A nanobody against a Micromonospora sigma factor

The target is a sigma factor from Micromonospora, possibly a single domain of it.

Target sequence: MDEDERARLAEFVGSRTPALMRVAYLLTGDRNAAEDLFQSALARTIPKWETIRHADPEGYLRVVMYREQISWWRRLHGGSATDAAPR

Starting nanobody, numbered sequentially rather than by an antibody scheme: QVQLQESGGGLVQAGGSLRLSCAVSGSAFSNSATDWYRQAPGKQRELVASLAIVGNANYADSVKGRFTITRDNAKNTVYLQMNSLKPEDTAVYYCHAAVIYLGRGGRAEDYWGQGTQVTVSS

Here is the predicted structure of the unmutated complex.
Amino acid sequence: MDEDERARLAEFVGSRTPALMRVAYLLTGDRNAAEDLFQSALARTIPKWETIRHADPEGYLRVVMYREQISWWRRLHGGSATDAAPR
Amino acid sequence: QVQLQESGGGLVQAGGSLRLSCAVSGSAFSNSATDWYRQAPGKQRELVASLAIVGNANYADSVKGRFTITRDNAKNTVYLQMNSLKPEDTAVYYCHAAVIYLGRGGRAEDYWGQGTQVTVSS
């Protein structure tokens, strides 16, 4: 990632972190877990930034955080004959 | 359209118990974090208990050990069990949901119930 793209990513993060951290907290219910979830989602975004920044990067991060948290939760609570989430 | 309907409020003697219910309409329940707030006359609304989407509960210090938030996904309902009630718990209790809408342009949207009165007499 070149210097201009890095600067645009930093600007995006600076402006959108409050909204994205709220989503992370709504998912996790724990401040530290929310910070870890958000940072993990950002790390997944970096390799794809050039493509994503022209679409909906905040929406992309929201989906990544949701899918990551639900995947983790399913692994902890997968007690049925299938891998189904709780009903 | 998401609607929240509280019930279970009333008059109870100090030391008693009540269970509040909040029915959440629509398909949004599974993608919502649900909370209970309360507001006594002349005071600011305060968070009492919260329940994250993955089921972590958090409580205000003033109610820890006495109140429990739970949910029943089959009934699309959130409960607040209130034990060892004190006169200072007297307030209107509001159910709140923050619903996460996925996809491009989605956001967390906030929805409130109309409130239910809880009155704890000495």

All structures and binding outcomes here are computed predictions, with no affinity measurements behind them.

The first design carries A52F in CDR2, and it underperforms the starting nanobody in silico by a wide margin. The binder's A52 sits lightly against the target stretch from Y25 to G29, whereas with phenylalanine no reliable pose is found. An aromatic ring probably cannot fit where a methyl group already reaches the target. The starting nanobody remains the parent, the best design so far and the one that receives the next change.

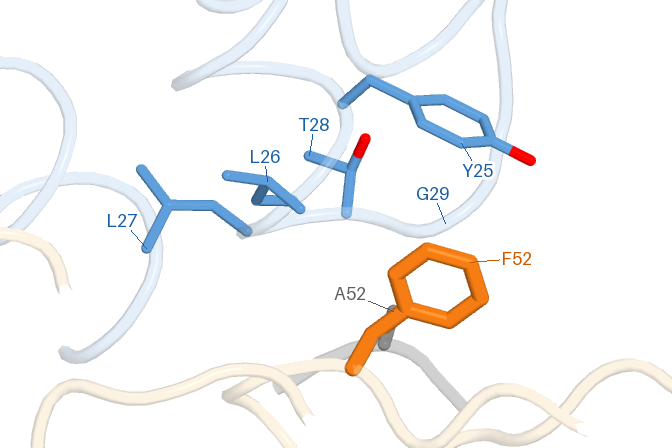
A52F beside target residues Y25 to G29, with the old side chain gray, the new one orange and the target's residues blue. In every panel, a dashed line is a polar contact in that particular model; the text goes by what most predictions agree on, which may be fewer bonds.

With N31R/N58F/G105I/G106Y, predicted affinity is far lower. In the parent, N31 hydrogen-bonds to and rests on target Y66, and N58 hydrogen-bonds to target Y25 and the G29 backbone. The backbones of binder G105 and G106 bond to target D56 and R62, respectively. The variant has no dependable pose. Lost polar partners and added bulk could both contribute, but no single change can be blamed.

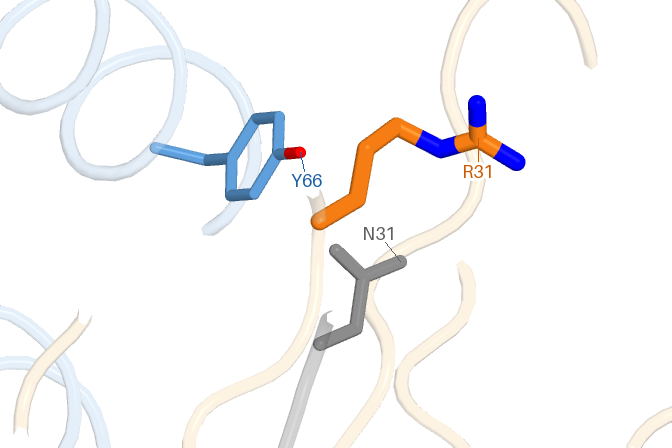
N31R, shown with target Y66.

R107E, in CDR3, is predicted to stabilize the complex. The binder's R107 lies near target R16, positive charge beside positive charge, while the glutamate only grazes target R62. Relief of repulsion is the likely benefit, since no salt bridge appears. Elsewhere, the G105 backbone trades target D56 for R62, and binder I100 loses its packing against target L26. This design becomes the parent.

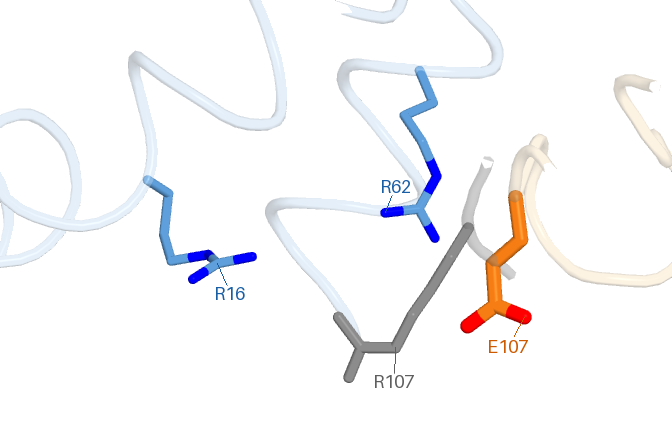
R107E, shown with target R16 and R62.

V54I leaves predicted affinity essentially unchanged. Either CDR2 residue makes a backbone-to-backbone hydrogen bond with target L27 and lies against T28 and W73. Both side chains are branched and hydrophobic, and the extra carbon finds no new partner. The parent keeps valine.

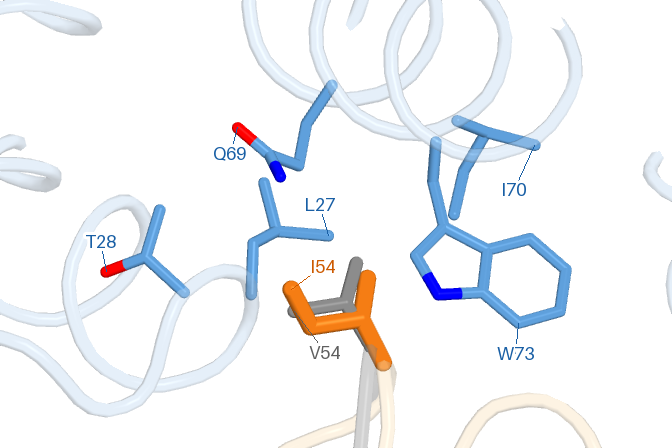
V54I, shown with target L27, T28, Q69, I70 and W73.

The calculation strongly disfavors L102D. The leucine in CDR3 rests against the ring of target Y66, and with aspartate the model cannot place the binder with confidence. A short, charged side chain is presumably a poor substitute for a nonpolar surface against that ring.

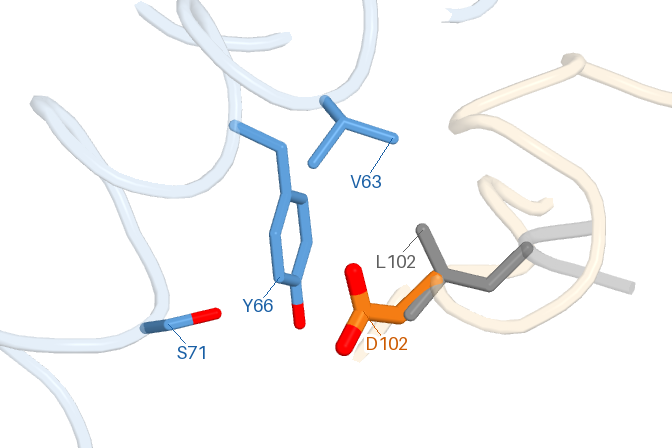
L102D, shown with target V63, Y66 and S71.

A108M is predicted to destabilize the complex severely. The CDR3 alanine just brushes target R22 and L26, and the methionine variant yields no credible pose. Although methionine is hydrophobic, its long side chain may need more room than this site offers.

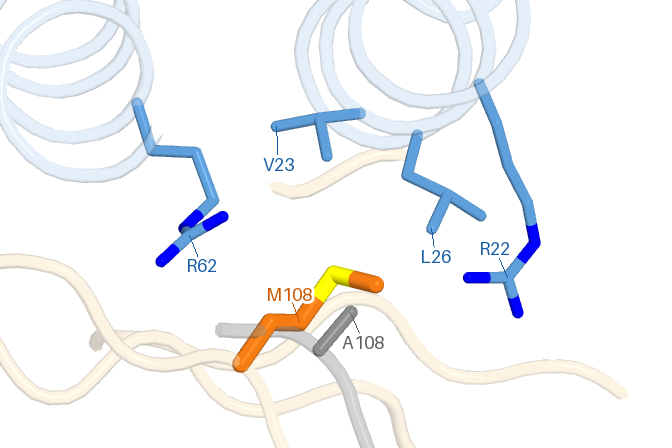
A108M, shown with target R22, V23, L26 and R62.

The design H96Y/L102I/R104Y/E107Q greatly underperforms its parent in silico. Of the original residues, only L102 has a substantial contact, with target Y66; H96 skims target R22, and R104 and E107 skim R62. The variant's placement is uncertain, so the effects of two new rings, altered branching and lost charges cannot be separated.

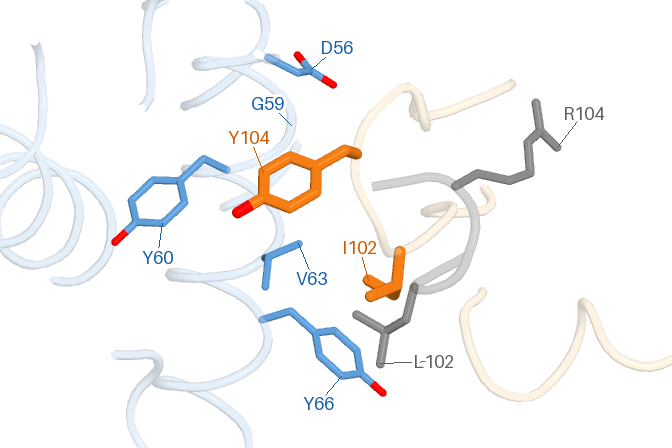
L102I and R104Y, shown with target D56, G59, Y60, V63 and Y66.

Predicted affinity is much lower after I100V. The parent's isoleucine, in CDR3, touches both L27 and Y66 of the target, but valine reaches only Y66. The loss of one carbon appears to leave a gap against L27, which suggests that the reach of this hydrophobic side chain matters.

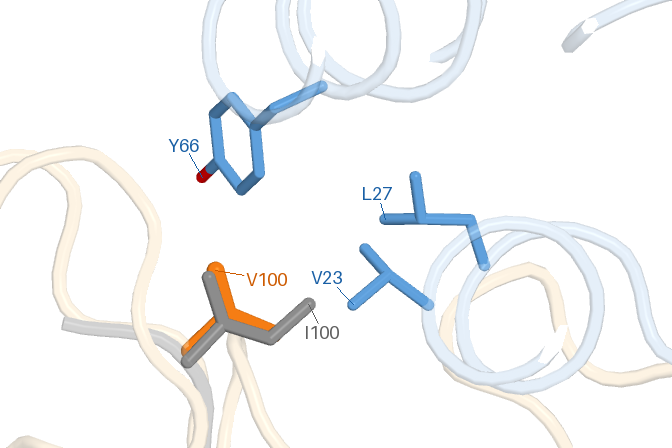
I100V, shown with target V23, L27 and Y66.

R104D is heavily disfavored by the calculation. The arginine has only a glancing contact with target R62, and the aspartate has no persistent contact at all. The binder shifts, bringing I100 back against target L26. These contacts do not account for so large a penalty, though R104 rested on target D56 in the starting design, and a negative charge near that acid may be unwelcome.

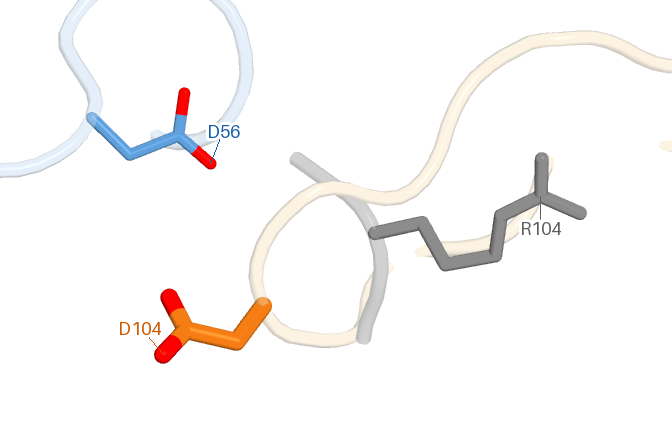
R104D, shown with target D56, with the old binder laid onto the new pose.

For E107W, the calculation predicts a marked destabilization of the complex. The glutamate lies at the fringe of target R62, while tryptophan leaves the binder without a well-defined pose. A bulky, uncharged ring seems ill suited to this arginine-rich edge of the site. Glutamate stays.

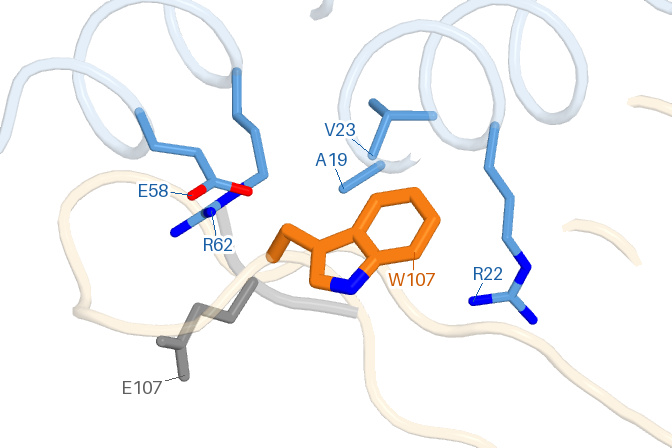
E107W, shown with target A19, R22, V23, E58 and R62.

Changing S50M/A52L/A98Q/I100M together gives far lower predicted affinity. In the parent, S50 has no lasting contact, A52 lightly meets target Y25 to G29, A98 sits on L26, and I100 lies against L27 and Y66. No trustworthy pose emerges for the variant. Crowding is plausible, as with A52F, but the responsible change is not isolated.

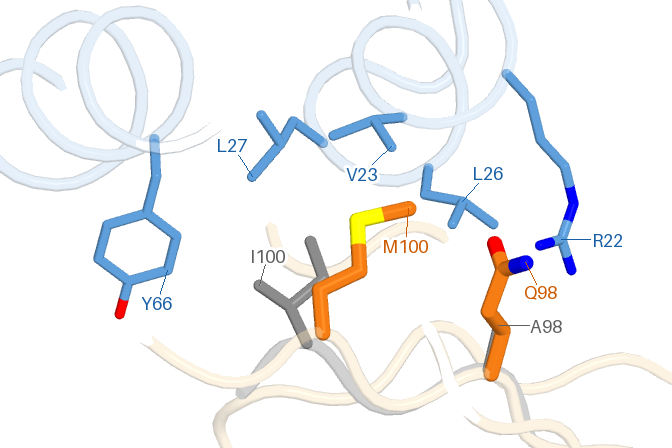
I100M and A98Q, shown with target R22, V23, L26, L27 and Y66, with the variant laid onto the earlier design's pose.

A108V outperforms the parent in silico. Where alanine scarcely reaches target R22 and L26, valine packs against L26. Taken with the methionine result, this suggests a small hydrophobic space that a compact, branched side chain fills and a long one overruns. The valine is carried forward in the new parent.

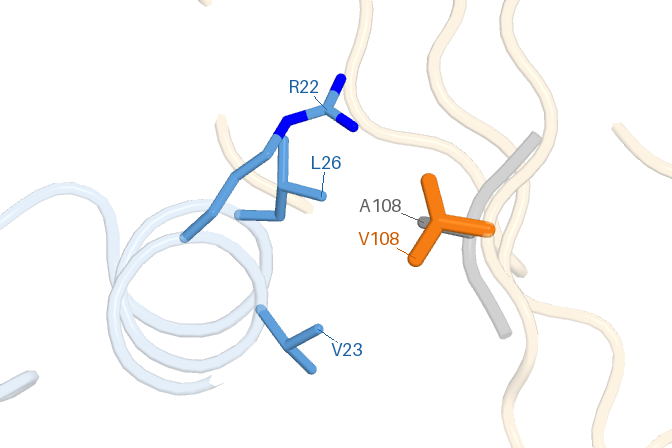
A108V, shown with target R22, V23 and L26.

L102G lowers predicted affinity sharply. In this parent the leucine covers target V63 and Y66, and glycine retains only a faint contact with V63. The pose moves: binder V54 gains packing on target L27, and I100 exchanges Y66 for V23. These new contacts apparently cannot replace the nonpolar cover on Y66, and glycine may also loosen the loop.

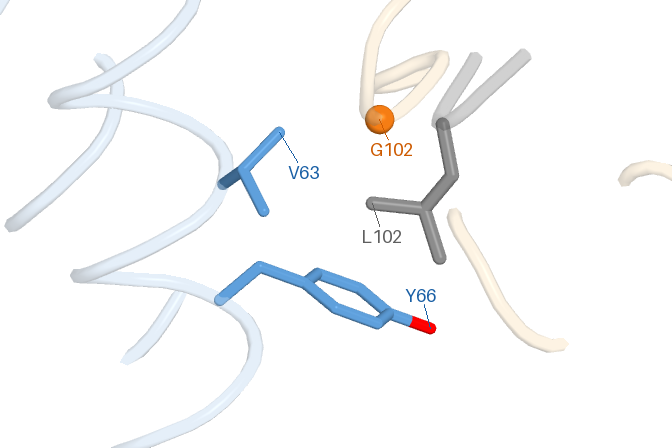
L102G, shown with target V63 and Y66.

D110G is disfavored by the calculation. The CDR3 aspartate forms a salt bridge with target R22, whereas glycine makes no steady contact. Loss of that charge pair is the simplest explanation, and the aspartate is retained.

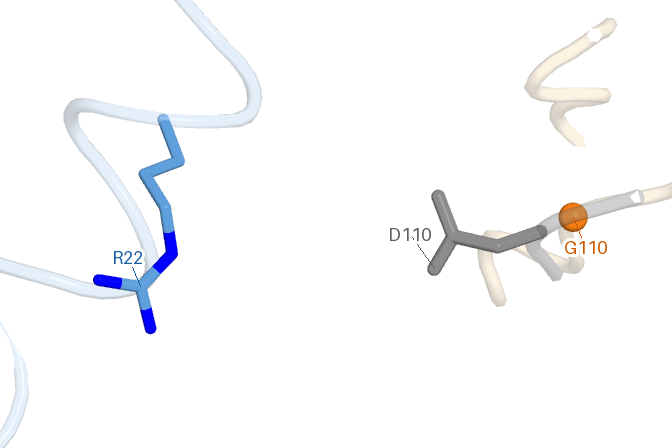
D110G, shown with target R22.

The G105S design underperforms in silico. The glycine's backbone hydrogen bond to target R62 disappears, and serine finds no stable partner. The binder also shifts, with I100 leaving target Y66 for L26. Serine seems to disturb the loop's placement while offering nothing in return.

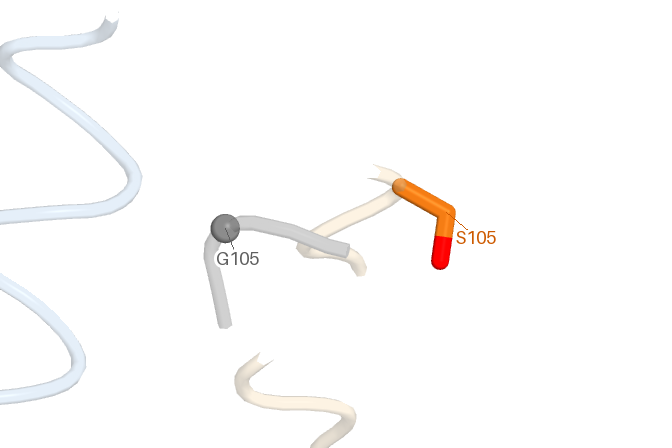
G105S, with the old binder laid onto the new pose and no target residue close enough to be drawn.

With S30P/A52S/V54I/L102P, predicted affinity is higher. Position 30, in CDR1, has no steady target contact before or after. S52 keeps alanine's packing on target T28 and adds a hydrogen bond to its backbone. I54 preserves the backbone bond to L27 and the contacts with T28 and Q69, but not W73. P102 still lies on Y66 while giving up V63, and binder I100 loses its own contact with Y66.

The serine's hydrogen bond may help, as may stiffening of the loops by proline, and V54I alone was neutral in an earlier parent. Even so, no single change can be credited. All four pass into the new parent.

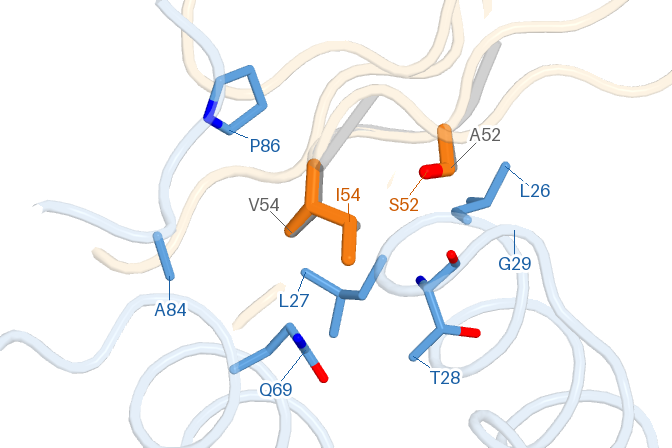
V54I and A52S, shown with target L26, L27, T28, G29, Q69, A84 and P86.

G105R performs about as well as the parent in silico. Arginine keeps the backbone hydrogen bond to target R62, adds a salt bridge with target D56 and lies against G59. Unlike serine, it preserves the glycine's interaction, so this position can accept a side chain. The added contacts bring no predicted gain, perhaps because desolvating and ordering a long, charged side chain offsets them. The parent is kept.

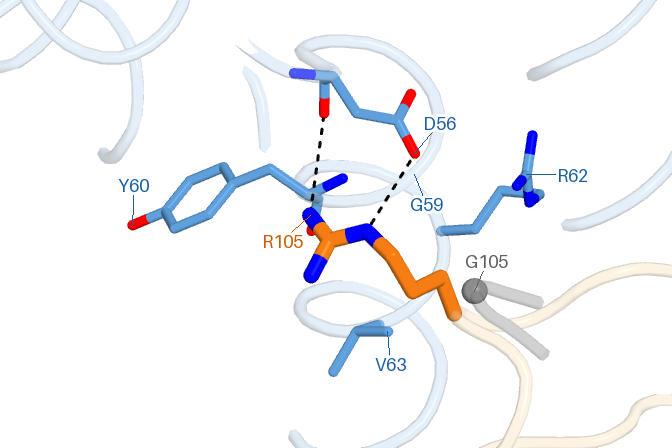
G105R, shown with target D56, G59, Y60, R62 and V63.

The best design overall carries S30P/A52S/V54I/L102P/R107E/A108V. It far outperforms the starting nanobody in silico, and its interface is modelled with confidence.

Final nanobody: QVQLQESGGGLVQAGGSLRLSCAVSGSAFPNSATDWYRQAPGKQRELVASLSIIGNANYADSVKGRFTITRDNAKNTVYLQMNSLKPEDTAVYYCHAAVIYPGRGGEVEDYWGQGTQVTVSS

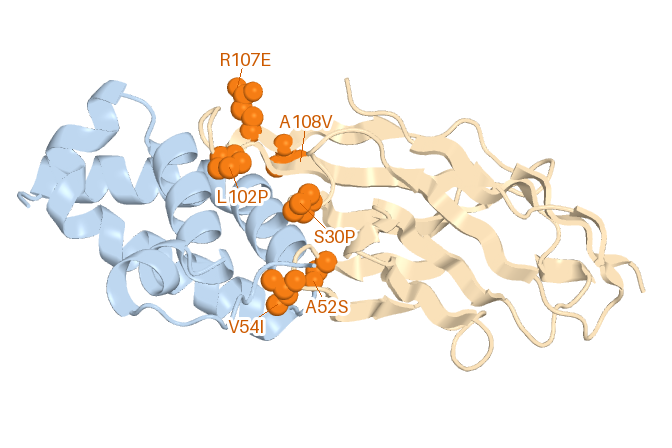
The whole final complex, with the target pale blue, the binder pale orange and the side chains that differ from the start as orange spheres.

The predictions favor a binder that covers target L26, L27 and Y66 with closely fitted nonpolar side chains. Binder A33, I53, A98 and V108 meet L26, while I53 and I100 meet L27. Valine is preferred to alanine or methionine at 108, and isoleucine to valine at 100. Target Y66 is held by binder N31 and by a nonpolar residue at 102, either leucine or, as tested alongside other changes, proline.

Around this core, the favored designs pair CDR2 with the target backbone from L26 to G29. They use the main chain of binder residues 53 and 54, hydrogen bonds from N56 and N58, and a small residue at 52, where serine adds a further bond. Valine and isoleucine serve equally at 54. In CDR3, the calculation favors aspartate at 110 opposite target R22, glutamate over arginine at 107, and a loop that keeps the backbones of 105 and 106 bonded to target R62. It disfavors bulky side chains at 52, 107 and 108, aspartate at 102 or 104, glycine at 102 or 110, and serine at 105.